The binder covered a largely hydrophobic surface of its target, a transcriptional regulator, where a set of strands lay beside helices and loops. The binder itself was a 68-residue minibinder with three helices.

Target sequence: MTKDRKQALLQLLKEAPKALNGQSLAEHFHVTRQVIVQDIAILRADGAPILSTNRGYIYKQIDTNPYVHKLFKVKHEVEEIGQELLAIVDNGGHVQNTLIDHPVYGEIETLLKLSCRRDVQHFLEQVEHSDFRPLSELTDGIHYHLVEAETQQDLHYIEEALDQLGYLVKD

Starting binder sequence: MTQEEKMELLERIAEDVAEYMGEEERRAIRRLMREVRELFNRSPEEFEQFLAFALMMLIGMIDKALAQ

This is the structural model for those sequences.
């Protein structure tokens, strides 16, 4: 059962002395890495103090974190990144990272820390100054954002907005 | 992963992508990498944000090229 797997995953992370990567977890539970990413997102939403690192997932005791969080799996054209990020922050979300899970290059996390429209506009000014137009038609990669918000209702609004835009990847 | 390790990984990905691209795309990749290197030296926060964009683009490109 999915609930039993999530509980076993949590237990495994609690017992691990170091980070466990997503591929190793997927192999252990006989699922895809994407299922592991979703399981981690659900566990985090339930309050589990799981951090993503360059070496995988680690269970860390959290002293204080008043926000709820969810990992959203998304796919869109590079030119649509602004629409995606605005949909998140305009609905009360705080984008913490971008995570890319690649079979050759591994899991790669970058920190975004975007909390409002101004943050997104600053980010977009950086990328729009670059002369990337020859590259833009070649990309539509799957990636993930860890999003924090004050309430589960905010996360539901964010999910609905991403879904309406067609960016949400449903497994 | 340190920012230095992330920069090294991005450079490796850019080299891999360039092998599958034409001259116009290779020039754009070189411009992208020049900007990433400038941010790496100037601003850790802006480097991380731009890295998110650069990784999404380059990984998408090599995945598409390999599917052909």
């Amino acid at each position: 059962m999915t609930k039993d797997r999530k509980q076993a995953l949590l237990q495994l992370l609690k017992e691990a002395p170091k980070a466990l990567n997503g591929q190793s977890l997927a192999e252990h539970f006989h699922v895809t890495r994407q299922v592991i990413v979703q399981d981690i997102a659900i566990l985090r939403a339930d309050g589990a103090p799981i951090l993503s690192t360059n070496r995988g997932y680690i269970y860390k005791q959290i002293d204080t974190n008043p926000y709820v969080h969810k990992l959203f799996k998304v796919k869109h054209e590079v030119e649509e990144i602004g629409q995606e990020l605005l949909a998140i922050v305009d609905n009360g979300g705080h984008v913490q990272n971008t995570l890319i899970d690649h079979p050759v290059y591994g899991e790669i996390e970058t920190l975004l820390k975007l909390s409002c429209r101004r943050d997104v506009q600053h980010f977009l000014e950086q990328v729009e100054h670059s002369d990337f137009r020859p590259l833009s038609e070649l990309t539509d990669g799957i990636h993930y954002h860890l999003v924090e918000a004050e309430t589960q209702q905010d996360l539901h609004y964010i999910e609905e907005a991403l879904d309406q835009l067609g960016y949400l990847v449903k497994d | 992963m340190t920012q230095e390790e992330k920069m090294e990984l991005l450079e490796r990905i850019a080299e891999d992508v360039a092998e599958y691209m034409g001259e116009e795309e290779r020039r754009a990749i070189r411009r992208l990498m020049r900007e990433v290197r400038e941010l790496f030296n100037r601003s850790p926060e802006e480097f991380e944000q731009f890295l998110a964009f650069a990784l999404m683009m380059l990984i998408g490109m090599i995945d598409k090229a390999l599917a052909q």

Binder helix 3 supplied most of the interface, lying against target strand residues I100, I108, T110 and L112 and helical residues V78, V127 and F132. Helix 2 covered the target around P134 and L135, and helix 1 met target Y105. Every structure and binding effect described here was a computational prediction, not a measurement. Each mutant was compared with the template, meaning the best design up to that point.

## Mutant 1: E24→L/A28→R

In binder helix 2, E24 rested on target P134, and A28 on P134 and L135. Relative to the template, E24→L/A28→R was predicted to be detrimental to binding. L24 found no steady partner, R28 touched only L135, and binder I29 and E35 lost their contacts with target L135 and S130. The pair may have shifted helix 2, and it was not kept.

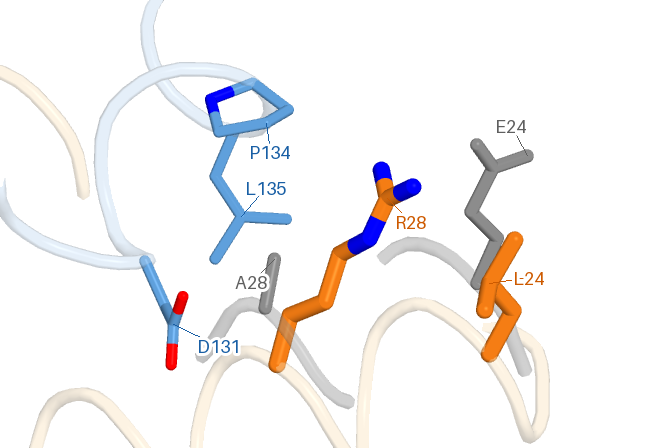
E24→L/A28→R near target D131, P134 and L135, with old side chains in gray, new ones in orange and target residues in blue. Dashes in these pictures mark polar contacts in a single prediction; the text counts only contacts that most of the models share.

## Mutant 2: E48→L/L55→H

In helix 3, E48 hydrogen-bonded to the backbone of target L111, while L55 lay against target I108. Under E48→L/L55→H, the modelled interaction was strongly disfavoured. The binder could no longer be placed reliably. Leucine's side chain cannot hydrogen-bond, and histidine is a rather polar partner for isoleucine, so either mutation could have been responsible.

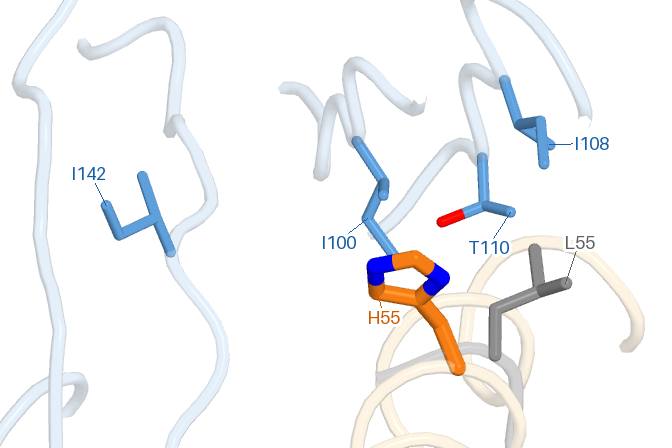
L55→H, drawn in the template's pose beside target I100, I108 and T110.

## Mutant 3: L32→Y/Q49→K

Binder L32, in helix 2, touched target F132. Q49, in helix 3, lay against target L112 and F123 and hydrogen-bonded to the L112 backbone. Grafting L32→Y/Q49→K onto the template greatly loosened its predicted grip. No dependable binding arrangement emerged. A new hydroxyl or positive charge may have been costly to bury among these hydrophobic residues.

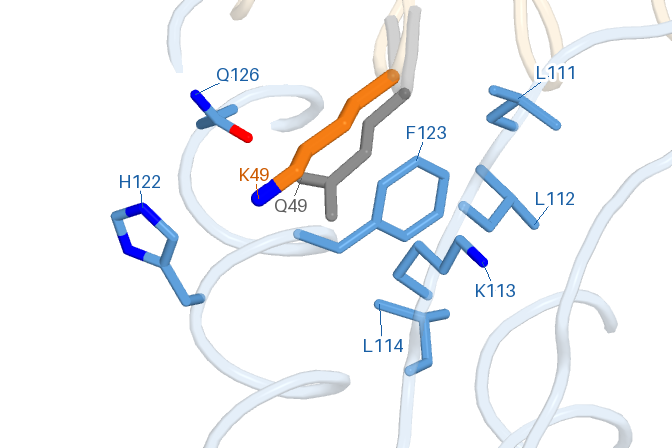
Q49→K among target L112, F123 and Q126.

## Mutant 4: F50→M/M56→L

On helix 3, F50 contacted target Q126, V127 and F132, and M56 contacted target I81 and H143. When F50→M/M56→L was tried, binding rose in the model. M50 kept Q126 and V127, L56 met I100 and H143, and binder A52 gained target T110, although some contacts went, including the hydrogen bond from binder Q49. Flexible methionine and shorter leucine may have let the helix settle differently, but their contributions could not be separated. This mutant became the template.

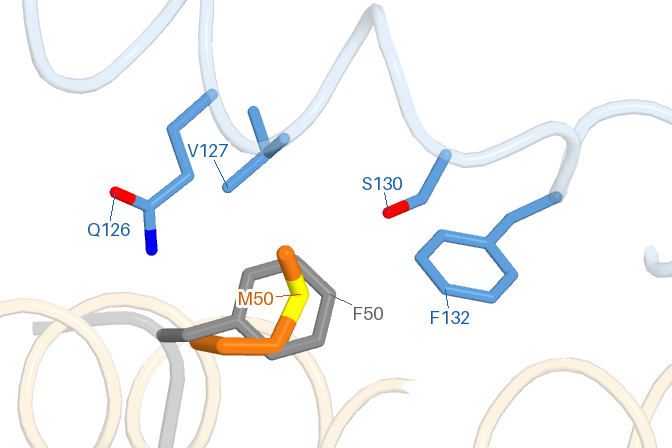
F50→M beside target Q126, V127 and F132.

## Mutant 5: R31→W

R31, in helix 2, only grazed target D131 and F132. According to the structural model, R31→W left binding essentially unaffected. The tryptophan lay against target H129, D131 and F132 and hydrogen-bonded to D131, while binder E35 lost target S130. The added contacts did not explain the unchanged result, and R31 stayed.

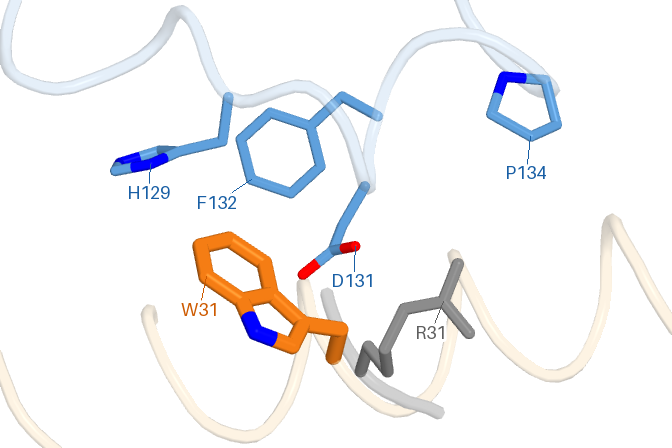
R31→W beside target H129, D131 and F132.

## Mutant 6: L32→F/M61→L

Binder L32 touched target F132, and M61, late in helix 3, touched target L135 and L138. The computed consequence of L32→F/M61→L for complex formation was a loss. Yet F32 added target S130, and L61 added F132 and T139, while binder K64 lost L138. Binder I29 and L58 also converged on target F132, so crowding was possible, but the contacts offered no clear explanation.

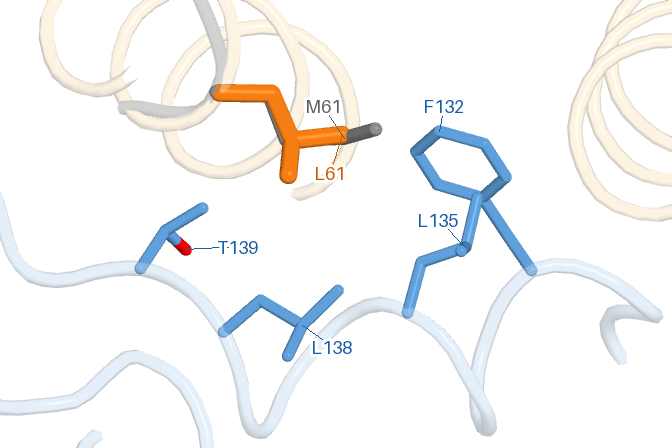
M61→L among target F132, L135, L138 and T139.

## Mutant 7: M50→Y

The template's M50 sat against target Q126 and V127. M50→Y was expected to be detrimental to binding. Tyrosine reached the same two residues, while binder E48 lost its packing against target L111. This site probably accommodated a flexible chain more easily than a rigid ring bearing a hydroxyl.

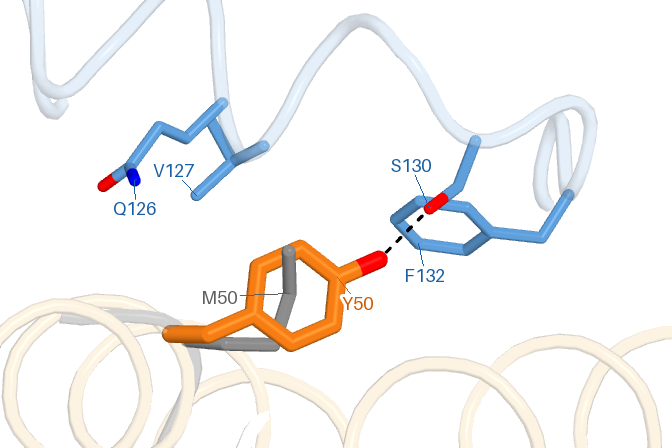
M50→Y beside target Q126, V127 and F132.

## Mutant 8: I13→N/E48→Q

I13, in helix 1, leaned on target Y105, and binder E48 both touched target L111 and hydrogen-bonded to its backbone. Under I13→N/E48→Q, interaction was predicted to be heavily disfavoured. The model gave no trustworthy placement. Loss of the hydrophobic partner for Y105, of the charged hydrogen-bond acceptor, or of both may have been the cause.

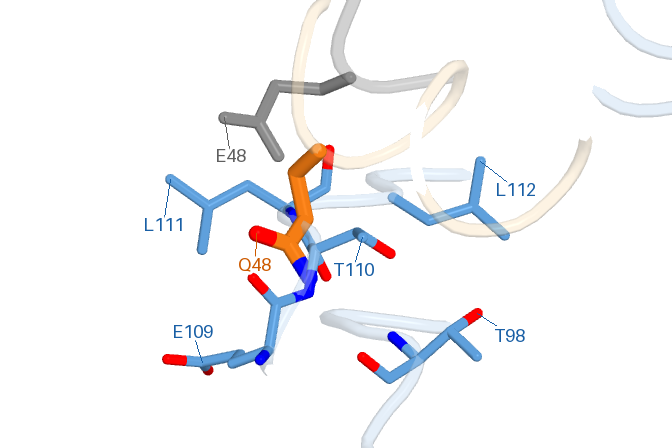
E48→Q, drawn in the template's pose near target T110, L111 and L112.

## Mutant 9: R31→N/F53→A

Binder R31 brushed target D131 and F132, whereas F53, in helix 3, packed against target V78, V127 and F132. Adding R31→N/F53→A to the template loosened its modelled grip. N31 hydrogen-bonded to D131, but A53 reached only V127. Removing the ring plausibly left a hydrophobic hollow unfilled, although neither mutation was tested alone.

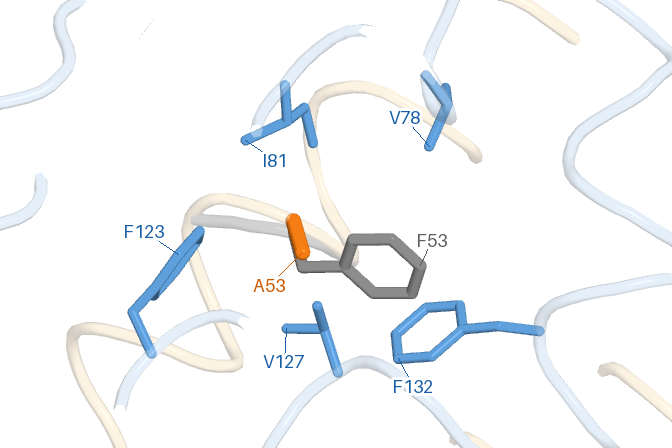
F53→A among target V78, V127 and F132.

## Mutant 10: G60→P

G60, late in helix 3, made only glancing contact with target L138 and T139. With G60→P, predicted binding rose. Proline nestled against target T139, D140 and G141. Elsewhere, binder I29 regained target L135 and R31 bonded to the D131 backbone, while a few contacts lapsed, including binder L56 with target I100. Proline usually strains a helix, but here its ring seemed to fill space that glycine had left empty. This mutant became the template, carrying F50→M/M56→L with it.

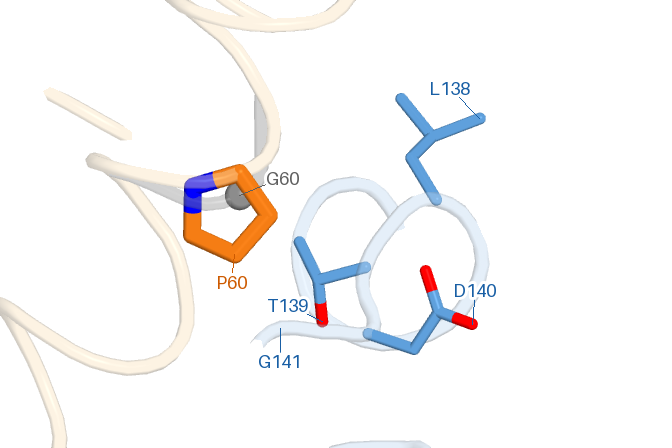
G60→P beside target L138, T139, D140 and G141.

## Mutant 11: A52→D

A52, in helix 3, faced target strand residue T110. According to the model, A52→D sharply decreased binding. No reliable complex was found. Aspartate probably forced extra bulk and a poorly solvated charge into a close fit between helix and strand.

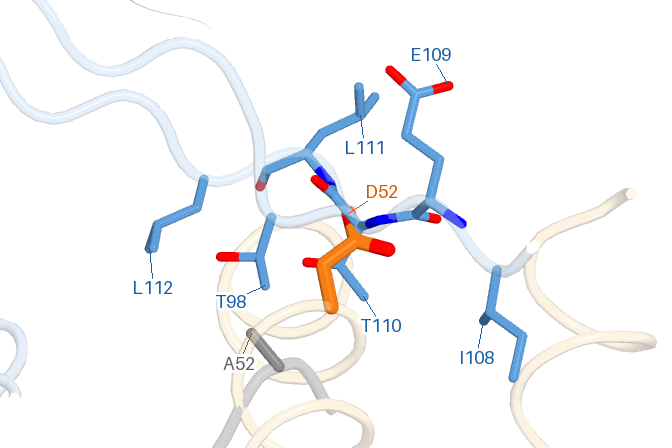
A52→D, drawn in the template's pose against target T98, T110 and L112.

## Mutant 12: E46→A

E46, early in helix 3, touched target Q126 and hydrogen-bonded to it through the binder's backbone. E46→A made no appreciable difference to predicted complex formation. A46 scarcely reached Q126, and binder M50 lost that residue too, suggesting that these contacts contributed little. The template kept E46.

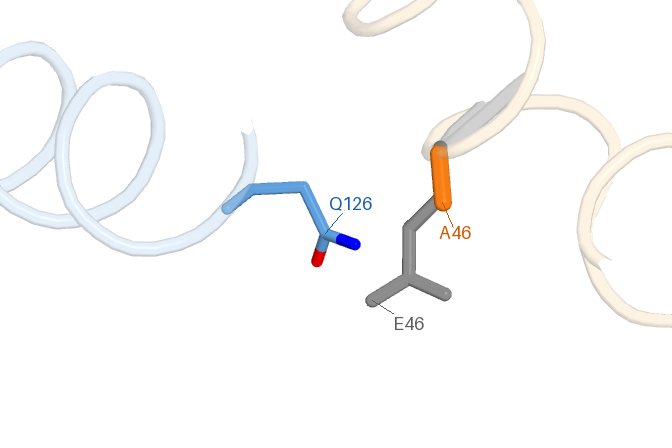
E46→A beside target Q126.

## Mutant 13: F40→Y/E46→A

F40, in helix 2, had no lasting contact with the target, while binder E46 engaged target Q126. F40→Y/E46→A was computed to be about neutral for binding. Y40 remained unengaged, A46 kept the backbone hydrogen bond, and binder Q49 gained one to Q126. A backbone bond needs no particular side chain, which may explain the tolerance. Neither mutation was retained.

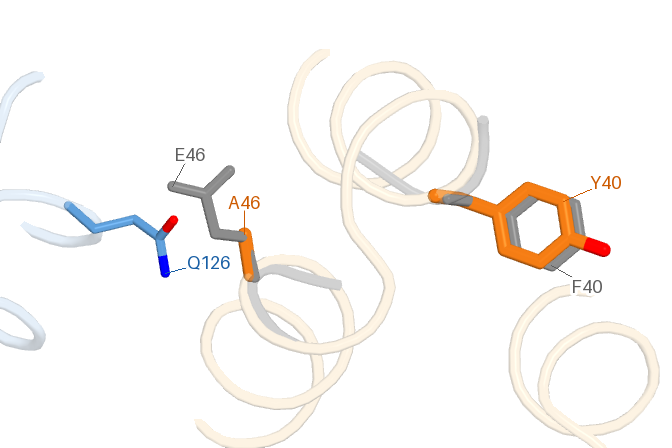
F40→Y/E46→A, shown with target Q126.

## Mutant 14: E23→P

E23, early in helix 2, had no steady partner on the target. Under E23→P, the modelled interaction was essentially unaffected. P23 found no partner either, and proline is often tolerated near the start of a helix, which probably applied here. The template stayed unchanged.

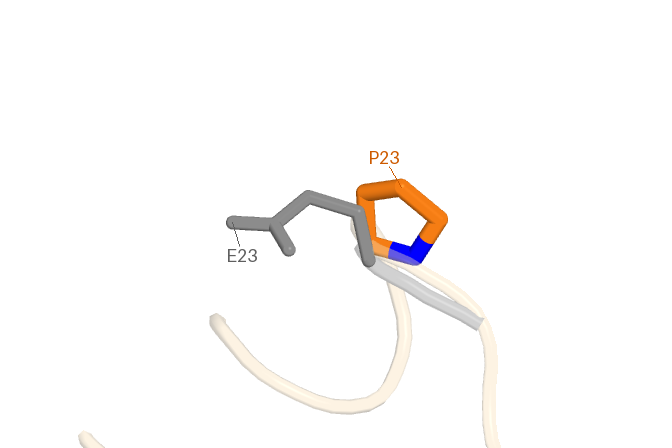
E23→P, with no target residue close enough to be drawn.

## Mutant 15: F40→Y

The template's F40 made no persistent target contact. Introducing F40→Y alone left the predicted grip about the same. Y40 also stayed out of the interface, so its hydroxyl presumably had nothing to add, and F40 remained.

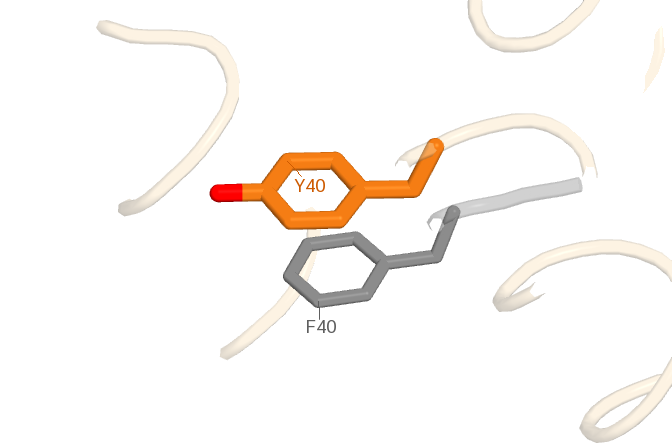
F40→Y, with no target residue near enough to show.

## Mutant 16: E46→A/M57→Y

Binder E46 met target Q126, and M57, midway along helix 3, reached target V78, L135 and S136. When E46→A/M57→Y was tried, binding dropped steeply in the model. The binder had no well-defined position. Because E46→A alone had been neutral on this template, M57→Y was the likely cause, perhaps because its broad, hydroxyl-tipped ring could not fit where methionine had.

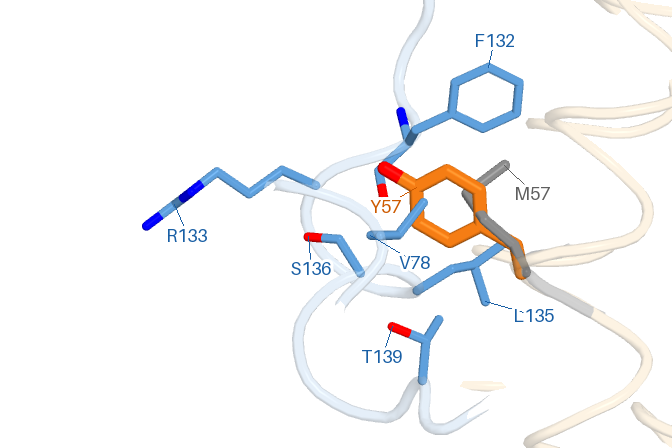
M57→Y among target V78, F132, L135 and S136.

## What the target wanted

The best design was mutant 10, carrying F50→M/M56→L/G60→P. It was predicted to bind far better than the start, with a confidently modelled interface.

Final binder sequence: MTQEEKMELLERIAEDVAEYMGEEERRAIRRLMREVRELFNRSPEEFEQMLAFALLMLIPMIDKALAQ

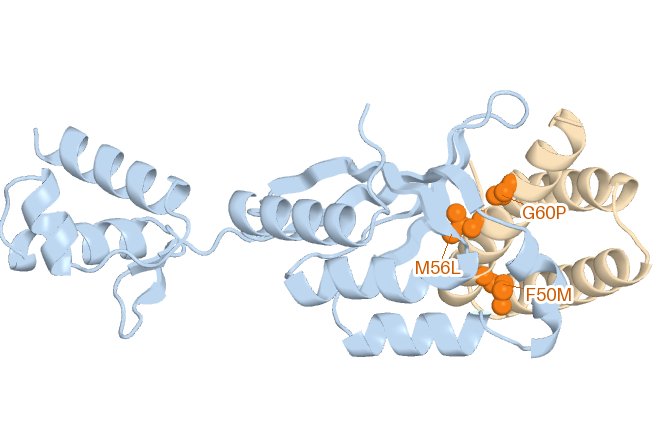
The whole final complex, with the target in pale blue, the binder in pale orange and the side chains of F50→M/M56→L/G60→P as orange spheres.

The predictions favoured a closely fitted hydrophobic face on binder helix 3. That meant small alanine at 52 against target T110, flexible methionines at 50 and 57 against the target's helices, and proline at 60 beside target T139, D140 and G141. Evidence from paired mutations, and therefore less certain, supported a large hydrophobe at binder position 53, leucines at 55 and 56, methionine at 61, and polar E48 and Q49. The same caution applied to the flanking hydrophobes, binder I13 on target Y105 and binder L32 on target F132.

Binder positions 23, 31, 40 and 46 each accepted a substitution without predicted benefit, and extra contacts did not by themselves signal improvement. The predictions argued against aspartate at 52, against tyrosine at 50 and probably 57, and, more tentatively, against putting polar side chains in place of the hydrophobes that covered this surface.